The site on the transcriptional regulator MraZ from Palleronia poses a problem of mixed chemistry. Leucines and a tyrosine sit among lysines and arginines on its helices, while the neighboring strands offer greasy side chains and polar backbone. An 84-residue helical minibinder has to accommodate them all.

Target: MFDVFIGQHENKIDAKARLSIPADFRKVIDQGHQDREPGTPATFLLVFGDERTPYLEGMTLARLKKITKQIRRMPKSDPRRNQLEEAIYEKSQQLVLDDTGRIVLPARGRDKLGISANDTVVFAGRGDSFRLWKPDAHATATERPPADPAIDYDPDRDPMDYLDGDEDDEE

Starting binder: MTPEERFKKIVEELEEALKTVTEESLINALFKYGDIQAVVQEMLMKTDDPEKKRKIAEEGKKTIDESLKKVKEGFEKLDEIEEQ

All structures and outcomes here come from computational prediction, not from experiment.

## Step 1: position 31

Problem: What does F31L do in the binder's second helix?

Solution: Predicted affinity is essentially unchanged. F31 rests against target L61, L64 and K65, whereas the smaller leucine only grazes them and Q94. The looser fit seems tolerable, and the starting design remains the current lead.

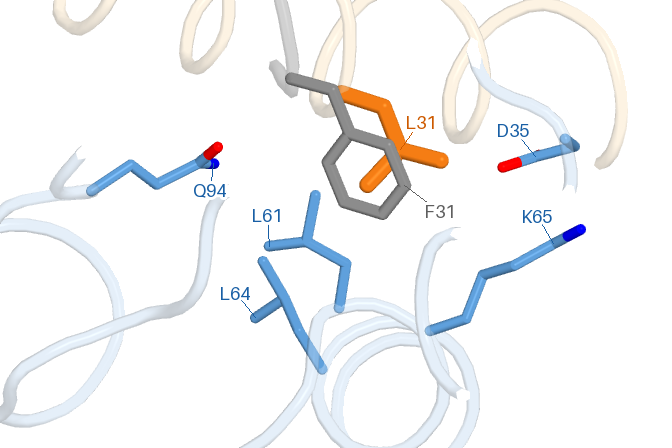
F31L near target L61, L64 and K65, with the old side chain gray, the new one orange and target residues blue. Each close-up shows one of several predicted models, with close polar atoms joined by dashes; some don't hold up in repeat predictions, and the text doesn't count them.

## Step 2: position 30

Problem: How does L30F, one residue earlier, fare?

Solution: Computed binding goes up sharply, and this becomes the current lead. Both side chains contact target L64 and Y89, but the broad ring probably fills that hydrophobic patch better, even though the backbone hydrogen bond to target Q94 disappears. Along the helix, binder A38 trades target V96 for T43, E42 reaches P41, and M45 reaches V96. Binder E23 loses its salt bridge to target R72, and F75 leaves T68.

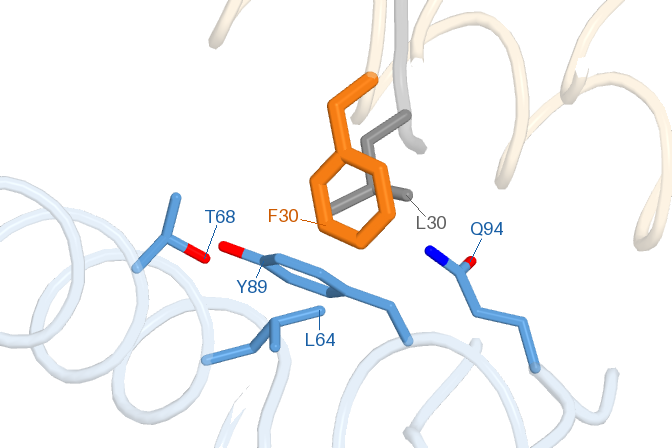
L30F beside target L64, T68, Y89 and Q94.

## Step 3: position 26

Problem: Does L26I, a swap between isomers in helix 2, matter?

Solution: The design ranks higher, so I26 joins F30 in the current lead. Neither isomer keeps a steady hold on the target, leaving the gain unexplained by contacts. Packing within the binder is one possibility.

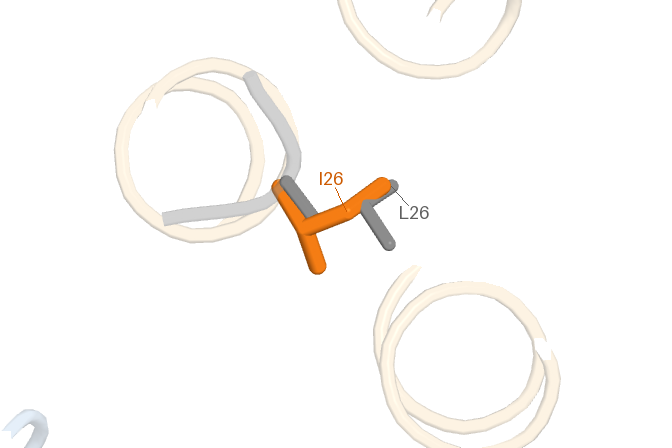
L26I, with no target residue near enough to draw.

## Step 4: position 79

Problem: What follows when D79Q removes a charge from helix 3?

Solution: Predicted affinity is lower, and D79 stays. The aspartate forms salt bridges with target R72 and R81 and lies against K76. Neutral glutamine keeps only the K76 contact. Binder E23 picks up R72 and I27 meets K65, but these apparently cannot replace an acid that serves two arginines.

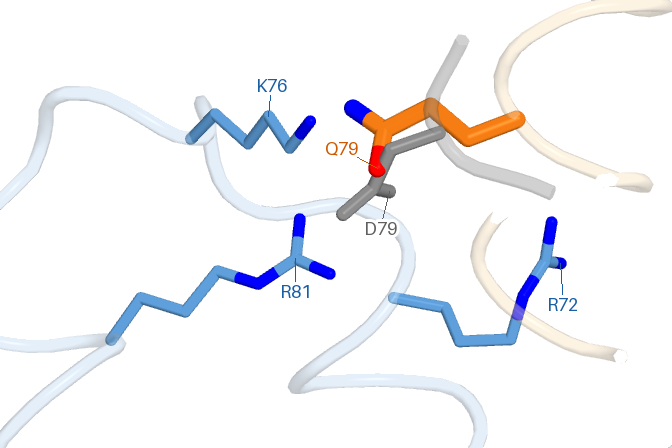
D79Q with target R72, K76 and R81.

## Step 5: positions 72, 75 and 80

Problem: How does helix 3 respond to K72E+F75Y+E80P?

Solution: The design ranks far lower and is set aside. No reliable bound arrangement emerges. In the current lead, binder K72 pairs with target E90, F75 lies against R72 and Y89, and E80 has no lasting partner. Charge reversal, an added hydroxyl and a helix-breaking proline could each do harm, but their effects cannot be separated.

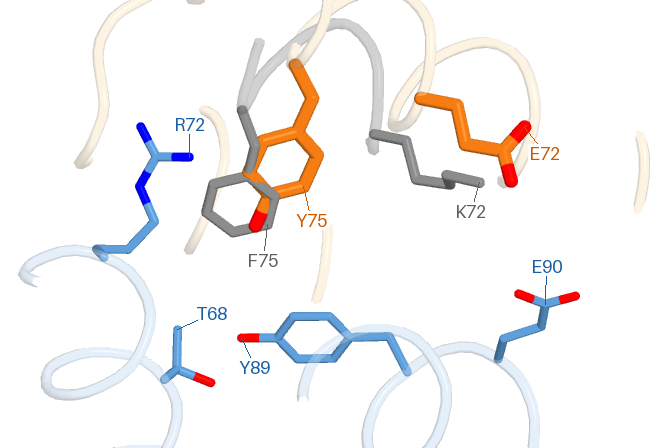
F75Y and K72E near target T68, R72, Y89 and E90.

## Step 6: position 41

Problem: What is the effect of Q41R in helix 2?

Solution: Computed binding drops steeply, so Q41 is retained. Its amide hydrogen-bonds to the backbone of target Q94 and V96, and the side chain nestles against L95 and V96. With arginine, the prediction cannot settle on a placement. A longer, charged group that donates hydrogen bonds but cannot accept them likely mismatches this strand.

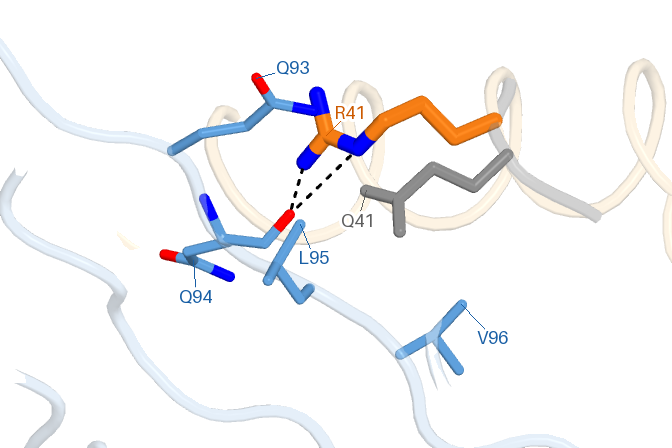
Q41R alongside target Q93, Q94, L95 and V96.

## Step 7: position 75

Problem: What happens when F75D puts an acid in helix 3?

Solution: Predicted affinity is much lower, and F75 stays. Aspartate does form salt bridges with target R72 and R81, and binder I27 gains K69. However, the ring's packing against target R72 and Y89 is gone. Covering that surface appears to be worth more than extra ion pairs, which must compete with water.

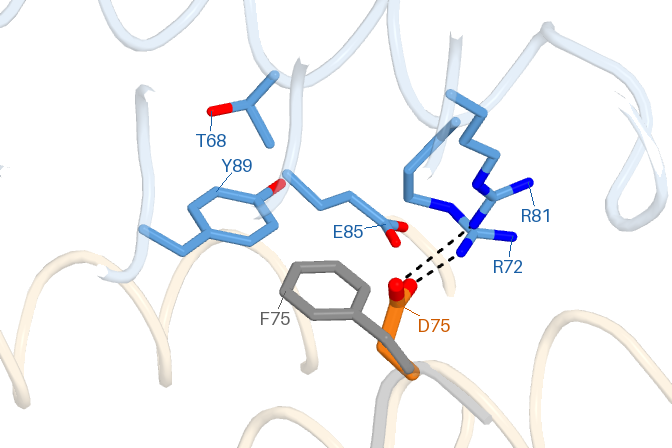
F75D among target T68, R72, R81, E85 and Y89.

## Step 8: position 37

Problem: How does the shorter side chain of Q37S perform in helix 2?

Solution: It ranks much lower and is dropped. Glutamine only brushes target Q93 and Q94, while serine hydrogen-bonds to the Q94 backbone. Binder E23 also gains a salt bridge to target R72, and I27 reaches K69. These added contacts do not explain the decline, though serine's weaker preference for helices may contribute.

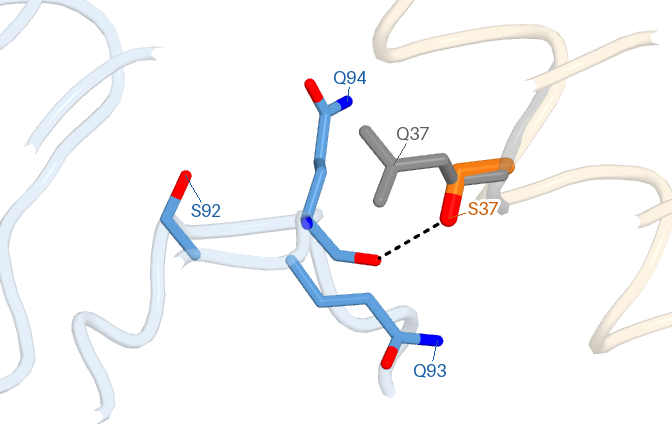
Q37S next to target S92, Q93 and Q94.

## Step 9: positions 30, 31 and 78

Problem: What comes of exchanging hydrophobic residues through F30M+F31L+L78F?

Solution: Computed binding goes down, and the current lead stands. Methionine keeps the ring's partners, target L64 and Y89, and adds T68. L31 merely skims target L61, L64 and K65, and F78 touches R72 less than leucine does. Binder D35 gains a hydrogen bond to target Q94, while E82 loses its bridge to R72. F31L alone was neutral in the starting design, which hints at the other two mutations without singling out either.

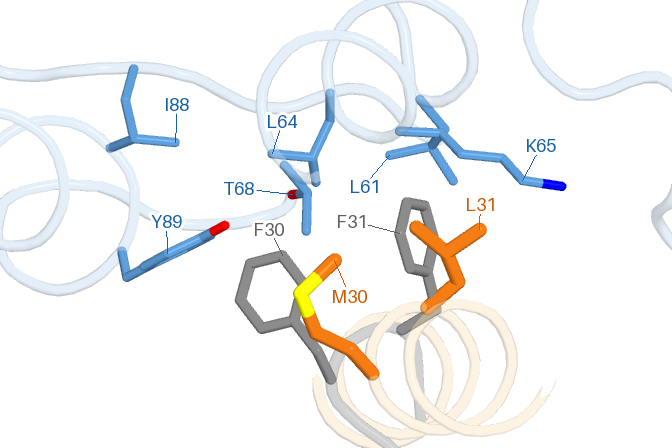
F30M and F31L facing target L61, L64, K65, T68, I88 and Y89.

## Step 10: positions 23, 34 and 68

Problem: Where does E23L+G34N+L68R, spanning helices 2 and 3, rank?

Solution: It ranks far lower and is discarded. Binder E23, G34 and L68 lightly touch target R72, Q94 and Y89, respectively, but the variant has no dependable docked position. Asparagine may crowd the space glycine leaves, or arginine may disturb hydrophobic packing; neither is tested alone.

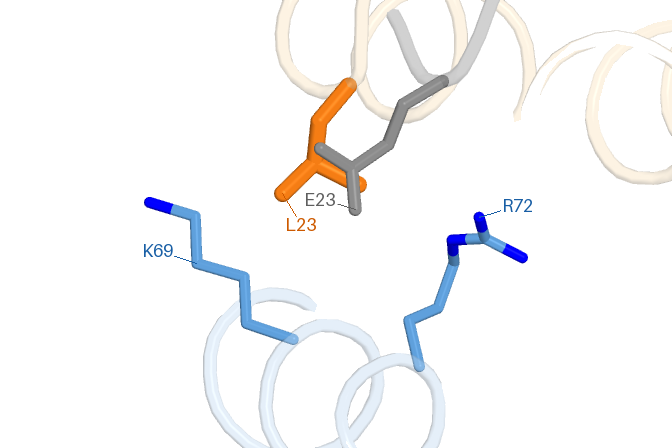
E23L near target K69 and R72.

## Step 11: positions 23, 42 and 68

Problem: What does E23R+E42D+L68W do to the same two helices?

Solution: Predicted affinity is lower, and none of the three is kept. Tryptophan packs against target Y89 more fully than leucine. R23 leans on target R72, bringing like charges together, and the shortened D42 only grazes P41 and V96, where glutamate sits firmly on P41. Repulsion and looser packing may outweigh the larger ring.

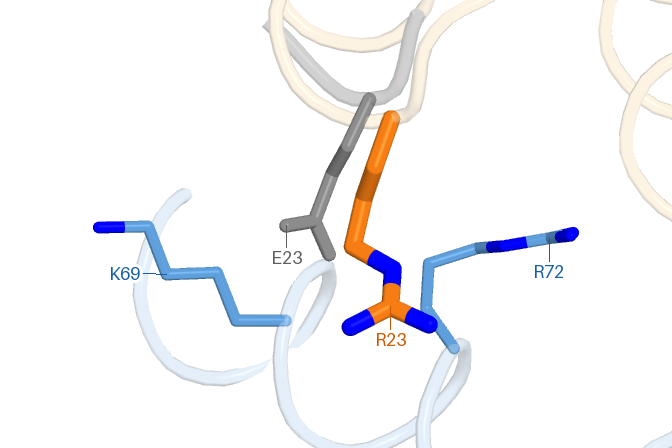
E23R close to target K69 and R72.

## Step 12: positions 37, 48 and 80

Problem: How does redistributing charge with Q37E+D48Q+E80L turn out?

Solution: Computed binding falls a long way, so the current lead holds. The complex cannot be modelled with confidence. Binder D48, in a loop, and E80 have no steady target partners, whereas Q37 borders target Q93 and Q94. Suspicion falls on the new charge at 37, a position already sensitive in step 8, but this is unproven.

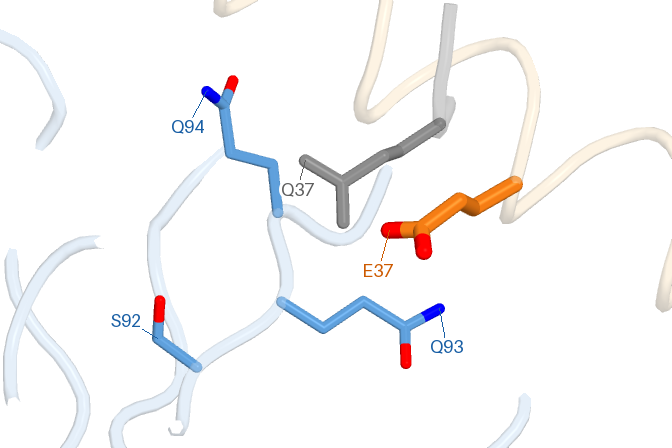
Q37E by target S92, Q93 and Q94.

## Step 13: positions 42, 48 and 79

Problem: What results from E42D+D48N+D79K?

Solution: The variant ranks much lower and is not carried forward. The binder shifts on the target. K79 loses the bridges to target R72 and R81 and just reaches N82, D42 loosens on P41, and position 48 stays free. Binder F31 leaves target L61, and Q41 loses L95 and its bond to Q94, despite new contacts from binder R6, E23 and M45. A lysine among arginines is a plausible cause, consistent with step 4, though it is not isolated.

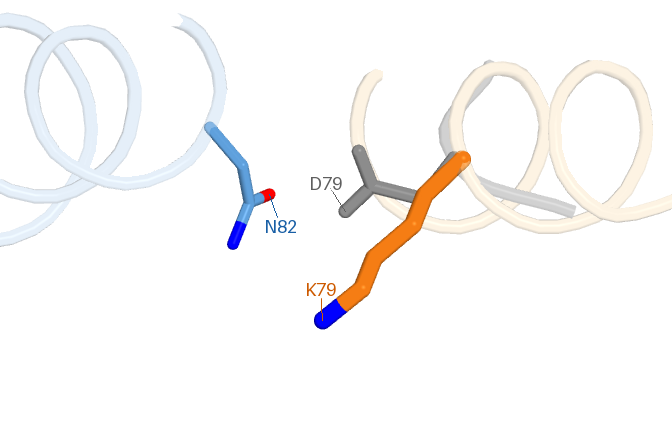
D79K with target N82, the old binder overlaid on the new pose.

## Step 14: positions 31, 38 and 78

Problem: Do the size changes in F31Y+A38F+L78V make a difference?

Solution: Predicted affinity is far lower, and the set is rejected. No convincing pose is found. In the current lead, binder F31 covers target L61, L64 and K65, A38 sits against T43, and L78 rests on R72. A ring may not fit where alanine does, but the added hydroxyl or the shorter valine could also be responsible.

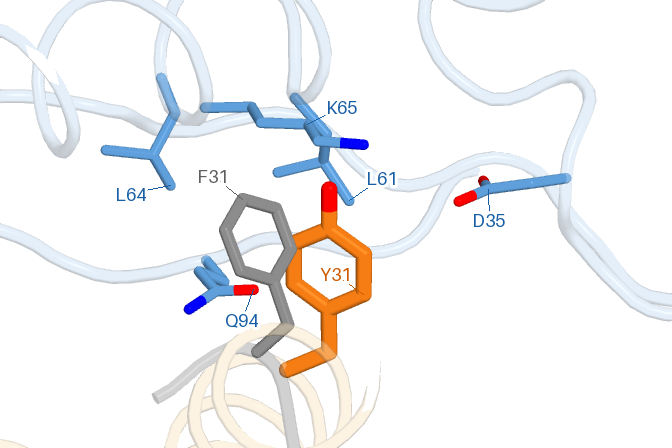
F31Y near target D35, L61, L64, K65 and Q94.

## Step 15: position 31

Problem: How does F31I compare with the current lead?

Solution: It ranks lower, so F31 remains. Isoleucine still meets target L61, L64 and K65, and binder E23, E24 and I27 gain contacts with R72, K69 and K65, respectively. Yet binder Q41 loses both backbone hydrogen bonds and its contact with L95. Since leucine was tolerated earlier, isoleucine's branching near the backbone may be what unsettles the helix against the strand.

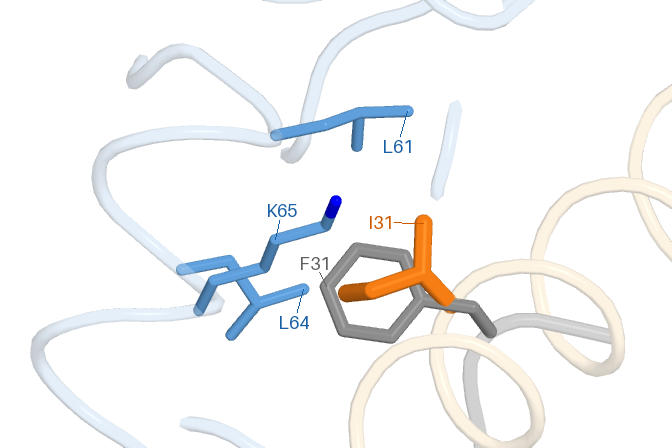
F31I against target L61, L64 and K65.

## Step 16: positions 22, 28 and 35

Problem: What does T22D+N28D+D35S do in helix 2 and the loop before it?

Solution: Computed binding goes up, and all three enter the current lead. Positions 22 and 28 have no steady target contact before or after, and 35 still only brushes target Q94, so contacts offer no explanation. The added acids might complement the target's basic helix from a distance, but no single mutation can be credited.

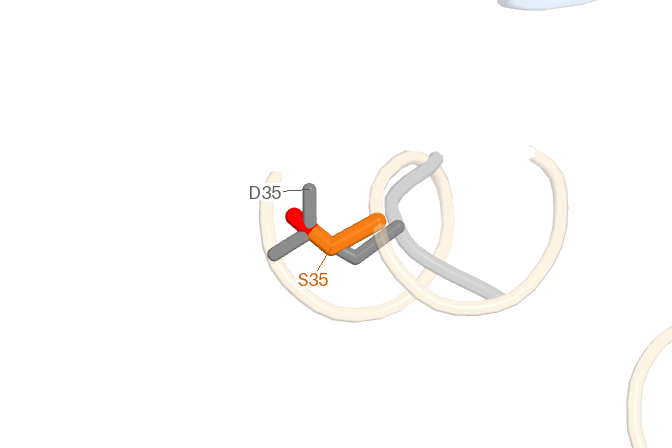
D35S, with no target residue within drawing range.

## What the target asks of a binder

The best design carries T22D+L26I+N28D+L30F+D35S and ranks far higher than the start, with a confidently predicted interface.

Final binder: MTPEERFKKIVEELEEALKTVDEESIIDAFFKYGSIQAVVQEMLMKTDDPEKKRKIAEEGKKTIDESLKKVKEGFEKLDEIEEQ

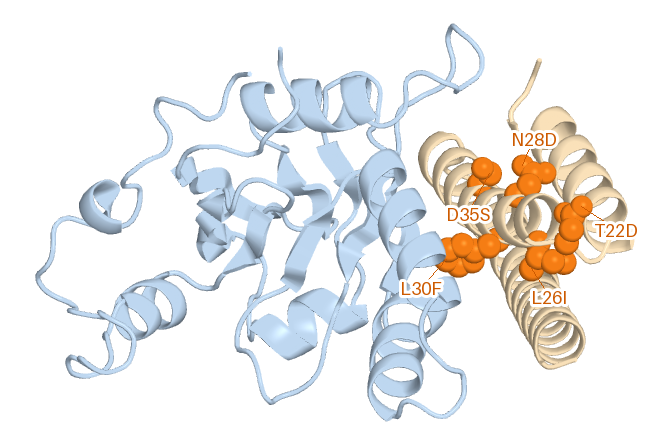
The final complex, target pale blue and binder pale orange, with side chains that differ from the start as orange spheres.

The predictions favor phenylalanine at binder position 30, against target L64 and Y89, and at 75, against R72 and Y89. Position 31 suits phenylalanine, and perhaps leucine, over target L61, L64 and K65. Along the strands, they favor glutamine at 41 to bond with the backbone of Q94 and V96, and glutamine at 37 beside Q93. Position 79 does best with an acid between target R72 and R81.

The modelled interface also includes binder A38 on target T43, M45 on V96 and V104, K72 paired with E90, and L78 and E82 at R72, none of them tested singly. I26 and the D22, D28 and S35 combination are favored for reasons the contacts leave open.

The predictions argue against arginine at 41, serine at 37, isoleucine at 31, aspartate at 75 and removing the acid at 79. More tentatively, they discourage positive charges facing the target's arginines. Extra salt bridges do not appear to repay the loss of aromatic packing or of hydrogen bonds to the strand.